Biochemist: The target is a DUF86 domain-containing protein from Bacteroidota, with this sequence: MRDERVYMQDIIESIELIFNYIGEKTEFEFSQNLLIQDAVYRSFEIIGEATANLSEEFRQKYPEVEWRLMRAMRNKLAHEYFGISSQTIYNTVQQNLPVLLTKLRHIYLSL

The starting antibody Fv, numbered sequentially along each chain, is: VH: QITLKESGPTLVKPTQTLTLTCTFSGFLLSKPGIEVSWIRQPPGKALEWLALILFANDKHNNPSLKSRLTVTKDTSKNQVVLTMTNMDPVDTATYYCARVTYTMSLNYWGQGTLVTVSS VL: DIQMTQSPSSLSTSVGDRVTITCRASQGINIRVAWYQQKPGKAPKLLIYEADKLQSGVASRFSGSGSGTDFTFTISSLQPEDVATYFCQQIKDYPQTFGQGTKLEIK

Predicted starting complex, target first:
């Protein structure tokens, strides 16, 4: 549980950083800012790495979290020649991360 | 820079309803993960936790105040509002709003506003 | 409700001395404790969260420890600017109650 708390902190803080980096930018504004895209990409790498470090037992205890999707972004970025499209990153942030953050924070408070 | 500022009346009469507004600057209340708590401190006394509103609009009020408390947020105005009914002289205190972190600690506080309840 | 019993209620000591303040929770709260400093006329300032983690921008002479029910806040070498009232808060369950405070003064 103590080690899992550390990985959960890394995940939550990285998600919060992604929201800060994007701020109020539209999808188009995000697509034009390569520095912010880089910062968001690195935050997804941290999320993927921290998720991989969580034990299988821990992940199975919280099936409400889509752990495989959290790792998919890291793996996708690692395998693509041109990186992931800015549109895909932006949509993931806007559509998926808010609900995920809520679930993760709830789990974190139980640790 | 994130700042919070409490505003509202500084003097109310017993039985009146208090309405306090917390206005955020440097950050938007509509962003995920933004949570706000209200705390009060009677002069010379300990801090008392009043209420919390989570970014998903879940609300938690101090049960010692029963149904006297209502907390709402207005993302269009970047504000959180505390309403407290049936004020009594024992409710005289400095009222603070504070931003809550994911660890539930209070890392940004407003300057506070003293509300005096007297006839 | 979880009660936080803070001690001592007041403390007077010398610059350079080690200061220790304790809080005891009425039931187990794991590491869910925060410590705050409040100077007269000011809002509280977060110093320590999750029992032992130092808030960003806070001097390293401040530290915290403990888990379960017994928690300790320490100033390793008291400075003149540390004159304040210190509060613990349990952040495990609602309502997130505070200790009664410890008023710290310099002799």
């Amino acid at each position: 549980m103590r080690d899992e708390r550390v990985y959960m902190q890394d995940i939550i803080e990285s998600i919060e950083l992604i929201f800060n980096y994007i701020g109020e930018k539209t999808e188009f504004e995000f697509s034009q800012n390569l520095l912010i895209q880089d910062a968001v990409y690195r935050s997804f790498e941290i999320i993927g790495e921290a998720t991989a470090n969580l034990s299988e037992e821990f992940r199975q205890k919280y099936p409400e979290v889509e752990w495989r999707l959290m790792r998919a972004m890291r793996n996708k970025l690692a395998h693509e020649y041109f990186g992931i499209s800015s549109q895909t990153i932006y949509n993931t942030v806007q559509q998926n991360l808010p609900v995920l953050l809520t679930k993760l924070r709830h789990i974190y408070l139980s640790l | 820079q994130i700042t919070l500022k409490e505003s509202g009346p500084t003097l109310v009469k017993p039985t009146q309803t208090l309405t306090l507004t917390c206005t955020f600057s440097g950050f938007l209340l509509s962003k995920p993960g933004i949570e706000v708590s209200w705390i009060r401190q009677p002069p010379g006394k300990a801090l008392e936790w009043l209420a919390l509103i989570l970014f998903a609009n879940d609300k938690h009020n101090n049960p010692s105040l029963k149904s006297r408390l209502t907390v709402t947020k207005d993302t269009s105005k970047n504000q959180v509002v505390l309403t407290m009914t049936n004020m009594d002289p024992v409710d005289t205190a400095t009222y603070y709003c504070a931003r809550v972190t994911y660890t539930m600690s209070l890392n940004y506080w407003g300057q506070g506003t003293l509300v005096t309840v007297s006839s | 409700d979880i009660q936080m019993t803070q001690s001592p209620s007041s403390l007077s000591t010398s610059v350079g001395d080690r200061v220790t303040i304790t809080c005891r929770a009425s039931q187990g709260i794991n590491i869910r404790v925060a410590w705050y400093q409040q100077k007269p006329g000011k809002a509280p300032k977060l110093l320590i969260y999750e029992a032992d983690k130092l808030q960003s921008g806070v001097a390293s002479r401040f530290s915290g420890s403990g888990s379960g029910t017994d928690f300790t806040f320490t100033i390793s070498s008291l400075q003149p600017e540390d004159v304040a009232t210190y509060f613990c808060q349990q952040i495990k369950d609602y309502p997130q109650t505070f200790g009664q405070g410890t008023k710290l003064e310099i002799k």

Structural biologist: Every structure and every effect on binding here is computed, not measured.

Biochemist: The first round is VL E50D, in CDR-L2. What happens?

Structural biologist: Predicted affinity falls sharply. In the parent, VL E50 hydrogen-bonds to target Q9 and Y108 and rests against Y108. With aspartate, the antibody cannot be placed reliably on the target. The charge is the same but the side chain is a carbon shorter, so it may not reach those partners. Glutamate stays.

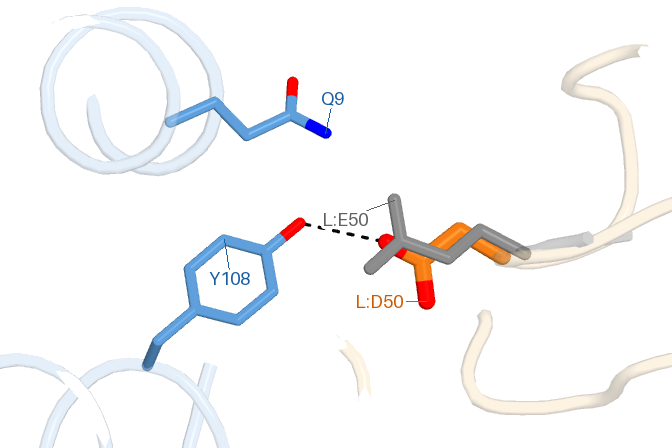
VL E50D is shown with target Q9 and Y108, with the old side chain in gray, the new one in orange and target residues in blue. Dashes in these pictures mark polar contacts in a single prediction; a bond that most other predictions lack is treated as absent in the text.

Biochemist: What about VH D58G, in CDR-H2?

Structural biologist: It scores far below the parent. VH D58 has no consistent contact with the target, and the variant has no dependable bound structure, so contacts don't explain the loss. Glycine might loosen the backbone beside the binding loop, but that is conjecture.

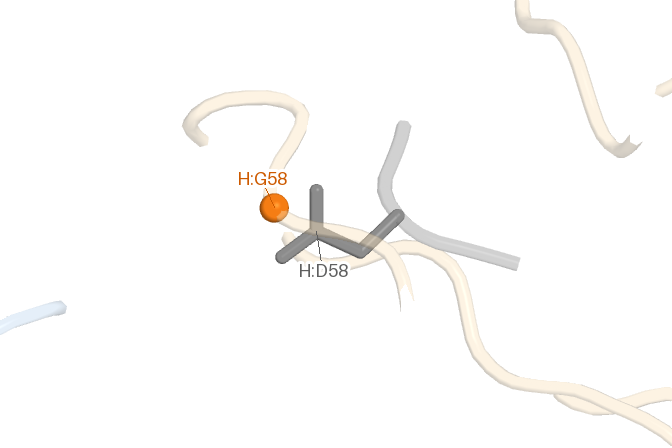
VH D58G is shown with no target residue near enough to be drawn.

Biochemist: How does VH Y102F fare, in CDR-H3?

Structural biologist: It is predicted to bind much more weakly. VH Y102 nestles against target Q9, I12, E13, R105 and Y108, all on helices, and hydrogen-bonds to Q9 and E13. Phenylalanine keeps the ring but lacks the hydroxyl, and the docking becomes uncertain. I infer that this partly polar patch needs the hydroxyl's hydrogen bonding.

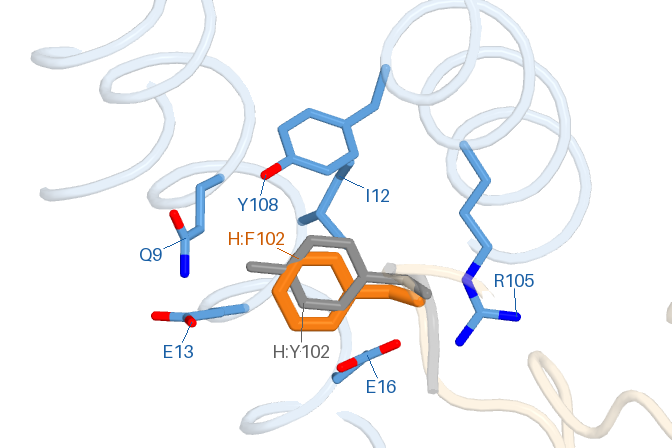
VH Y102F is shown among target Q9, I12, E13, E16, R105 and Y108.

Biochemist: And tryptophan at that position, VH Y102W?

Structural biologist: That comes out far behind in the prediction. No trustworthy arrangement replaces the tyrosine's contacts. Tryptophan can donate a hydrogen bond, but from a different point on a bulkier ring system, so it probably cannot serve target E13 while fitting against I12 and Y108.

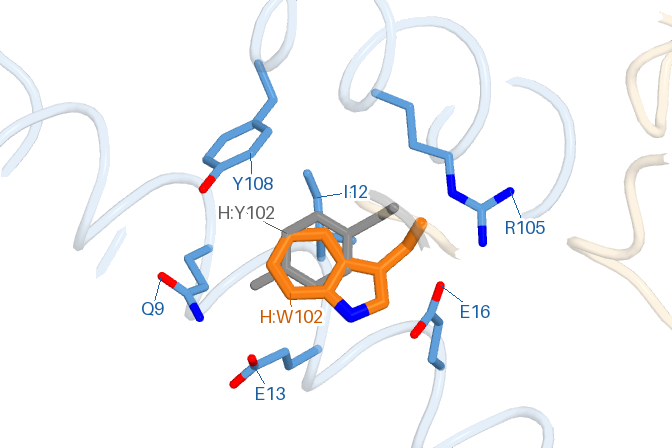
VH Y102W appears beside target Q9, I12, E13, E16, R105 and Y108.

Biochemist: What does VL R32H do in CDR-L1?

Structural biologist: Predicted affinity falls a long way. VL R32 hydrogen-bonds to the backbone of target Y108 and L111 and leans on L109, at the target's C-terminal end. It also lies near target R5, a like charge. Histidine should ease that repulsion, yet the complex is left poorly defined. Arginine's reach and hydrogen-bond donors seem to outweigh the cost of its charge.

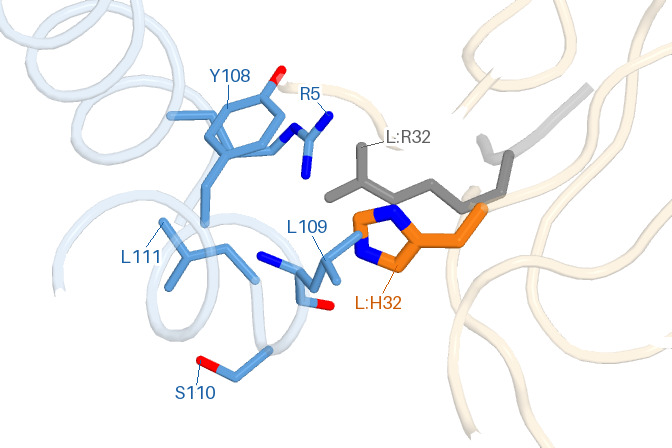
VL R32H is shown with target R5, Y108, L109, S110 and L111.

Biochemist: How does VL E50Q compare with the parent?

Structural biologist: It scores far below it. Glutamine has the length to reach target Q9 and Y108 as glutamate does, but no convincing complex emerges. A neutral amide is a weaker hydrogen-bond acceptor than a carboxylate. Taken with the aspartate round, this suggests that the position needs both length and negative charge.

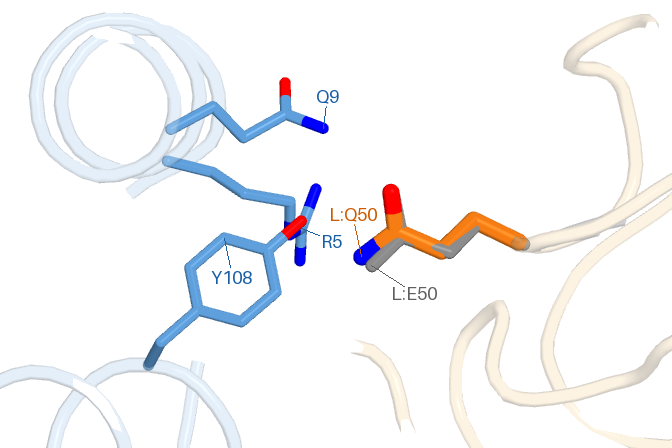
VL E50Q, laid onto the parent's pose, is shown with target R5, Q9 and Y108.

Biochemist: What comes of VH Y102Q?

Structural biologist: The variant is predicted to bind far more weakly. Glutamine could in principle hydrogen-bond to target Q9 or E13, but it has no ring to lay against I12, R105 and Y108, and its placement is unresolved. The site appears to want a flat ring and a polar tip together.

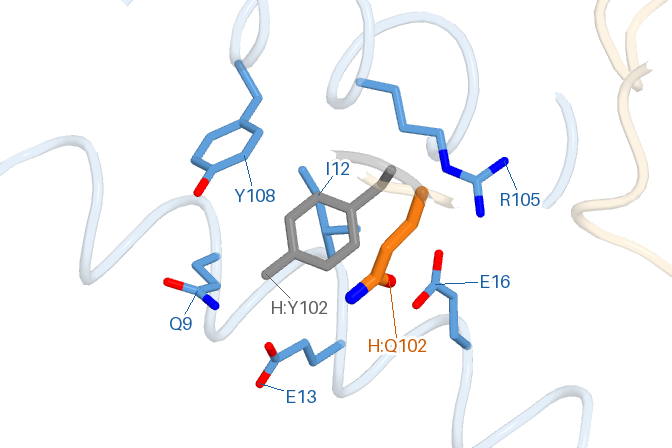
VH Y102Q is drawn with target Q9, I12, E13, E16, R105 and Y108.

Biochemist: And VH E35K, in CDR-H1?

Structural biologist: Predicted affinity falls steeply. VH E35 forms a salt bridge with target R105. Lysine would put a positive charge opposite that arginine, likely turning attraction into repulsion, and the prediction no longer settles on a binding mode.

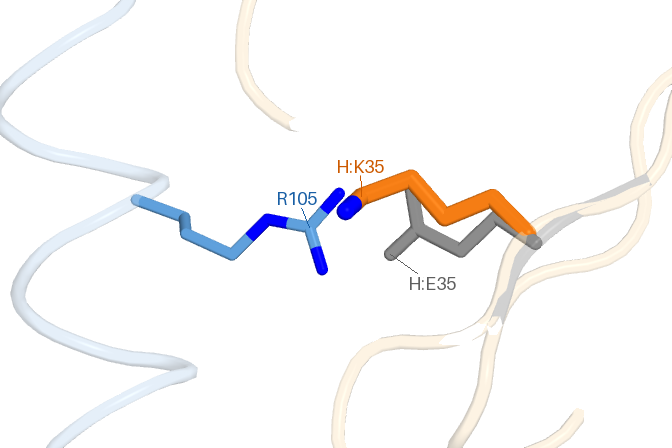
VH E35K, overlaid on the parent's pose, is shown with target R105.

Biochemist: Where does VH M104Y, in CDR-H3, end up?

Structural biologist: Far behind the parent in the prediction. VH M104 makes a hydrophobic contact with target L109, whereas the tyrosine variant yields no reliable geometry. A flexible methionine can mold itself around a leucine, and a rigid, larger ring may not fit. The starting design is still the parent.

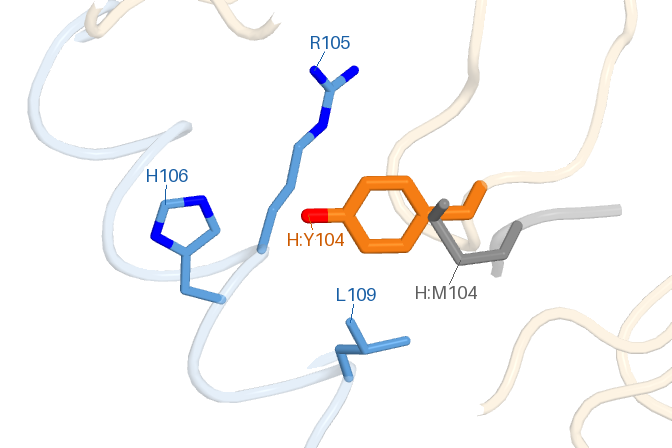
VH M104Y is shown near target R105, H106 and L109.

Biochemist: What is the effect of VL I91V, in CDR-L3?

Structural biologist: Predicted affinity rises greatly, and this variant becomes the parent. Neither isoleucine nor valine touches the target consistently, though elsewhere VL N30 gains a hydrogen bond to target R5. Trimming a methyl group may let neighboring loops settle differently, but direct contacts don't account for so large a gain.

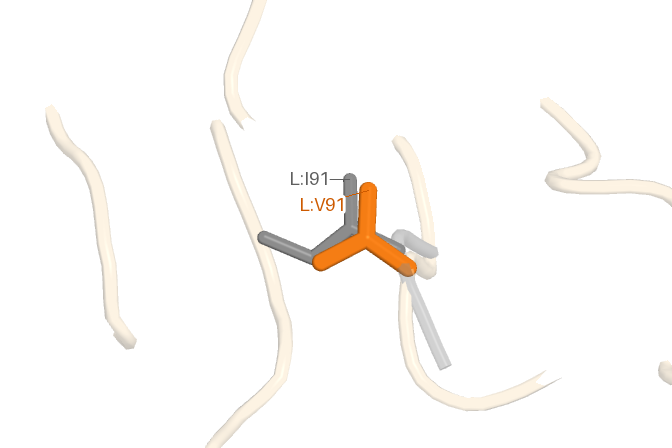
VL I91V is shown without target residues, since none lies close enough.

Biochemist: On that parent, what does VL I31K do?

Structural biologist: It scores far lower. VL I31, in CDR-L1, lies against target R5, and with lysine the bound orientation is in doubt. An arginine's aliphatic stem can accommodate a hydrophobic neighbor, while another positive charge would probably be repelled. Isoleucine is kept.

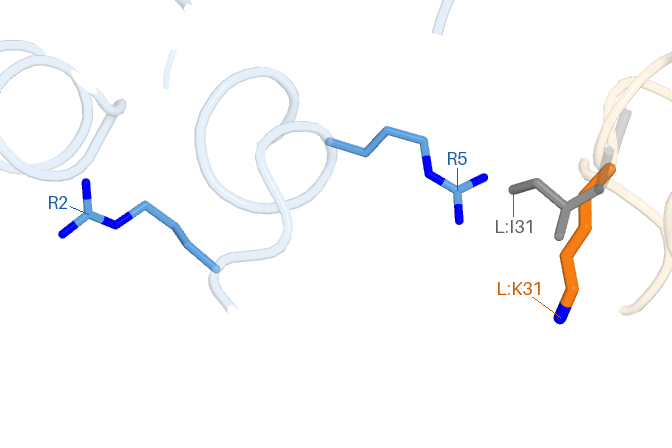
VL I31K is shown with target R2 and R5.

Biochemist: How about VH A56N, in CDR-H2?

Structural biologist: It is predicted to bind more tightly. Alanine only grazes target T102, while asparagine sits against it. VL R32 also regains the hydrogen bond to the target L111 backbone that it had at the start. A somewhat larger polar side chain plausibly fills space beside the threonine. The mutation is carried forward with VL I91V.

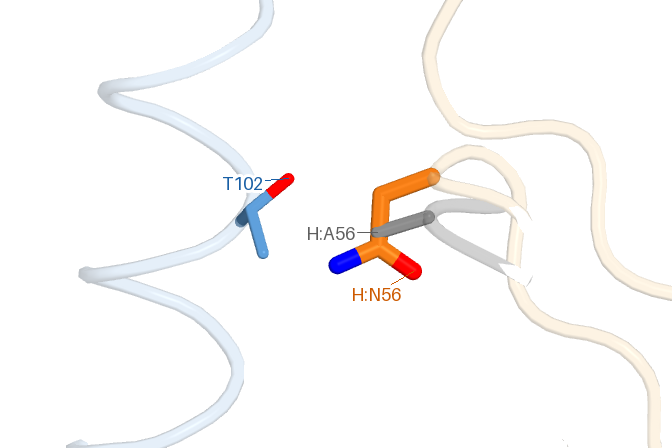
VH A56N is shown next to target T102.

Biochemist: And its neighbor, with VH F55L?

Structural biologist: That comes out behind in the prediction. VH F55 covers target P98, L101 and T102. Leucine keeps L101 and picks up R105 but gives up P98 and T102, and VL R32 loses its packing against target L109. The broad ring seems to cover this largely nonpolar stretch of helix better, so phenylalanine remains.

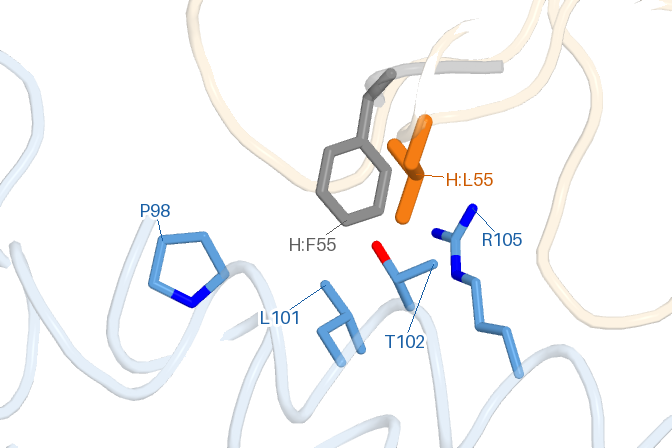
VH F55L is drawn with target P98, L101, T102 and R105.

Biochemist: What happens with VL N30Y, in CDR-L1?

Structural biologist: There is a large fall in predicted affinity. VL N30 hydrogen-bonds to the backbone of L111, the target's terminal residue. The tyrosine variant has no credible docked structure. Its polar group sits much farther out, so it may miss that bond and crowd the end of the chain. The parent is unchanged.

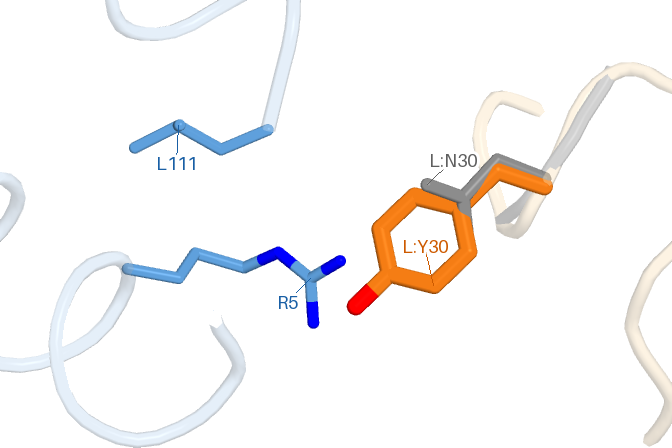
VL N30Y, superimposed on the parent's pose, is shown with target R5 and L111.

Biochemist: How does VH E35D turn out?

Structural biologist: It scores above the parent and replaces it. Aspartate forms a salt bridge with target R105 just as glutamate does, so the contacts alone don't explain the gain. The shorter side chain may hold the charge in place with less flexibility. Along with the lysine result, this points to a preference for a compact acid.

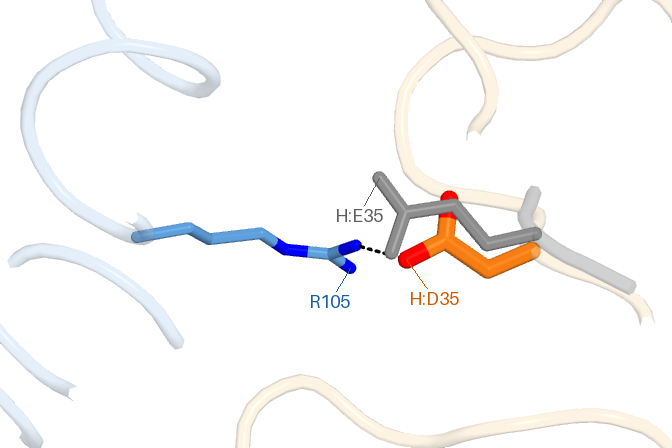
VH E35D is shown with target R105.

Biochemist: What about VH Y102R?

Structural biologist: It is predicted to bind much more weakly and is not kept. In this parent, tyrosine contacts target I12, E13, R105 and Y108 and hydrogen-bonds to E13. With arginine, the antibody docks differently. VH R102 forms a salt bridge with target D10, hydrogen-bonds to S14, touches L17 and I46, and makes a backbone hydrogen bond to Y21. Those new contacts apparently cannot make up for leaving the original arrangement.

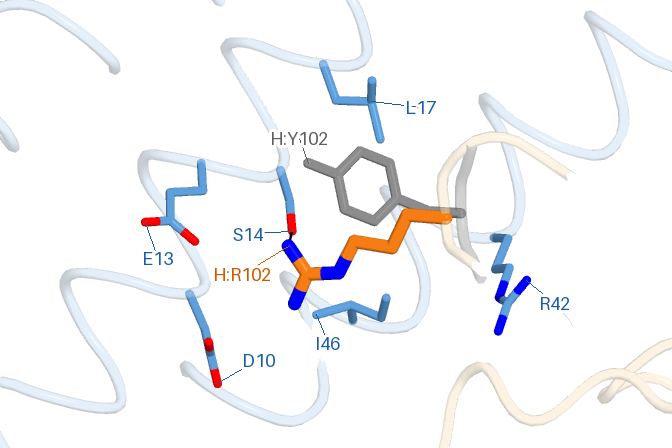
VH Y102R, with the parent laid onto the new pose, is shown with target D10, E13, S14, L17, R42 and I46.

Biochemist: Which design ranks highest overall?

Structural biologist: The one combining VL I91V, VH A56N and VH E35D. It is predicted to bind far more tightly than the start, and its interface is modelled with confidence. Its sequence is: VH: QITLKESGPTLVKPTQTLTLTCTFSGFLLSKPGIDVSWIRQPPGKALEWLALILFNNDKHNNPSLKSRLTVTKDTSKNQVVLTMTNMDPVDTATYYCARVTYTMSLNYWGQGTLVTVSS VL: DIQMTQSPSSLSTSVGDRVTITCRASQGINIRVAWYQQKPGKAPKLLIYEADKLQSGVASRFSGSGSGTDFTFTISSLQPEDVATYFCQQVKDYPQTFGQGTKLEIK

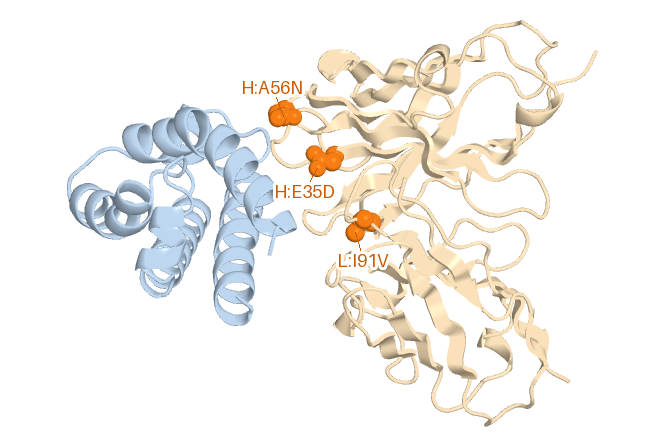
The whole final complex is shown with the target in pale blue, the binder in pale orange and the side chains that differ from the start as orange spheres.

Biochemist: So what does this target want from a binder?

Structural biologist: The predictions favor tyrosine at VH 102, with its ring against target I12, R105 and Y108 and a hydrogen bond to E13. Target R105 also takes a backbone hydrogen bond with VH G33 and prefers an acid at VH 35, aspartate ahead of glutamate. Nearby, phenylalanine suits VH 55, against target L101 and T102, and methionine suits VH 104, against L109. VH L28, K31 and P32 cover the patch formed by target F19, N20, E24 and P98, though no round tests them.

On VL, the predictions favor glutamate at 50 for target Q9 and Y108, asparagine at 30 and arginine at 32 for the target's C-terminal backbone, and nonpolar isoleucine at 31 beside target R5. Valine at VL 91 seems to help indirectly. Asparagine is preferred to alanine at VH 56, although its contact with target T102 is not evident in the final model.

They argue against adding positive charge opposite target R5 or R105, putting a bulky tyrosine at VL 30 or VH 104, and placing glycine at VH 58. Even conservative mutations need judging site by site: shortening glutamate to aspartate raises predicted affinity at VH 35 and sharply lowers it at VL 50.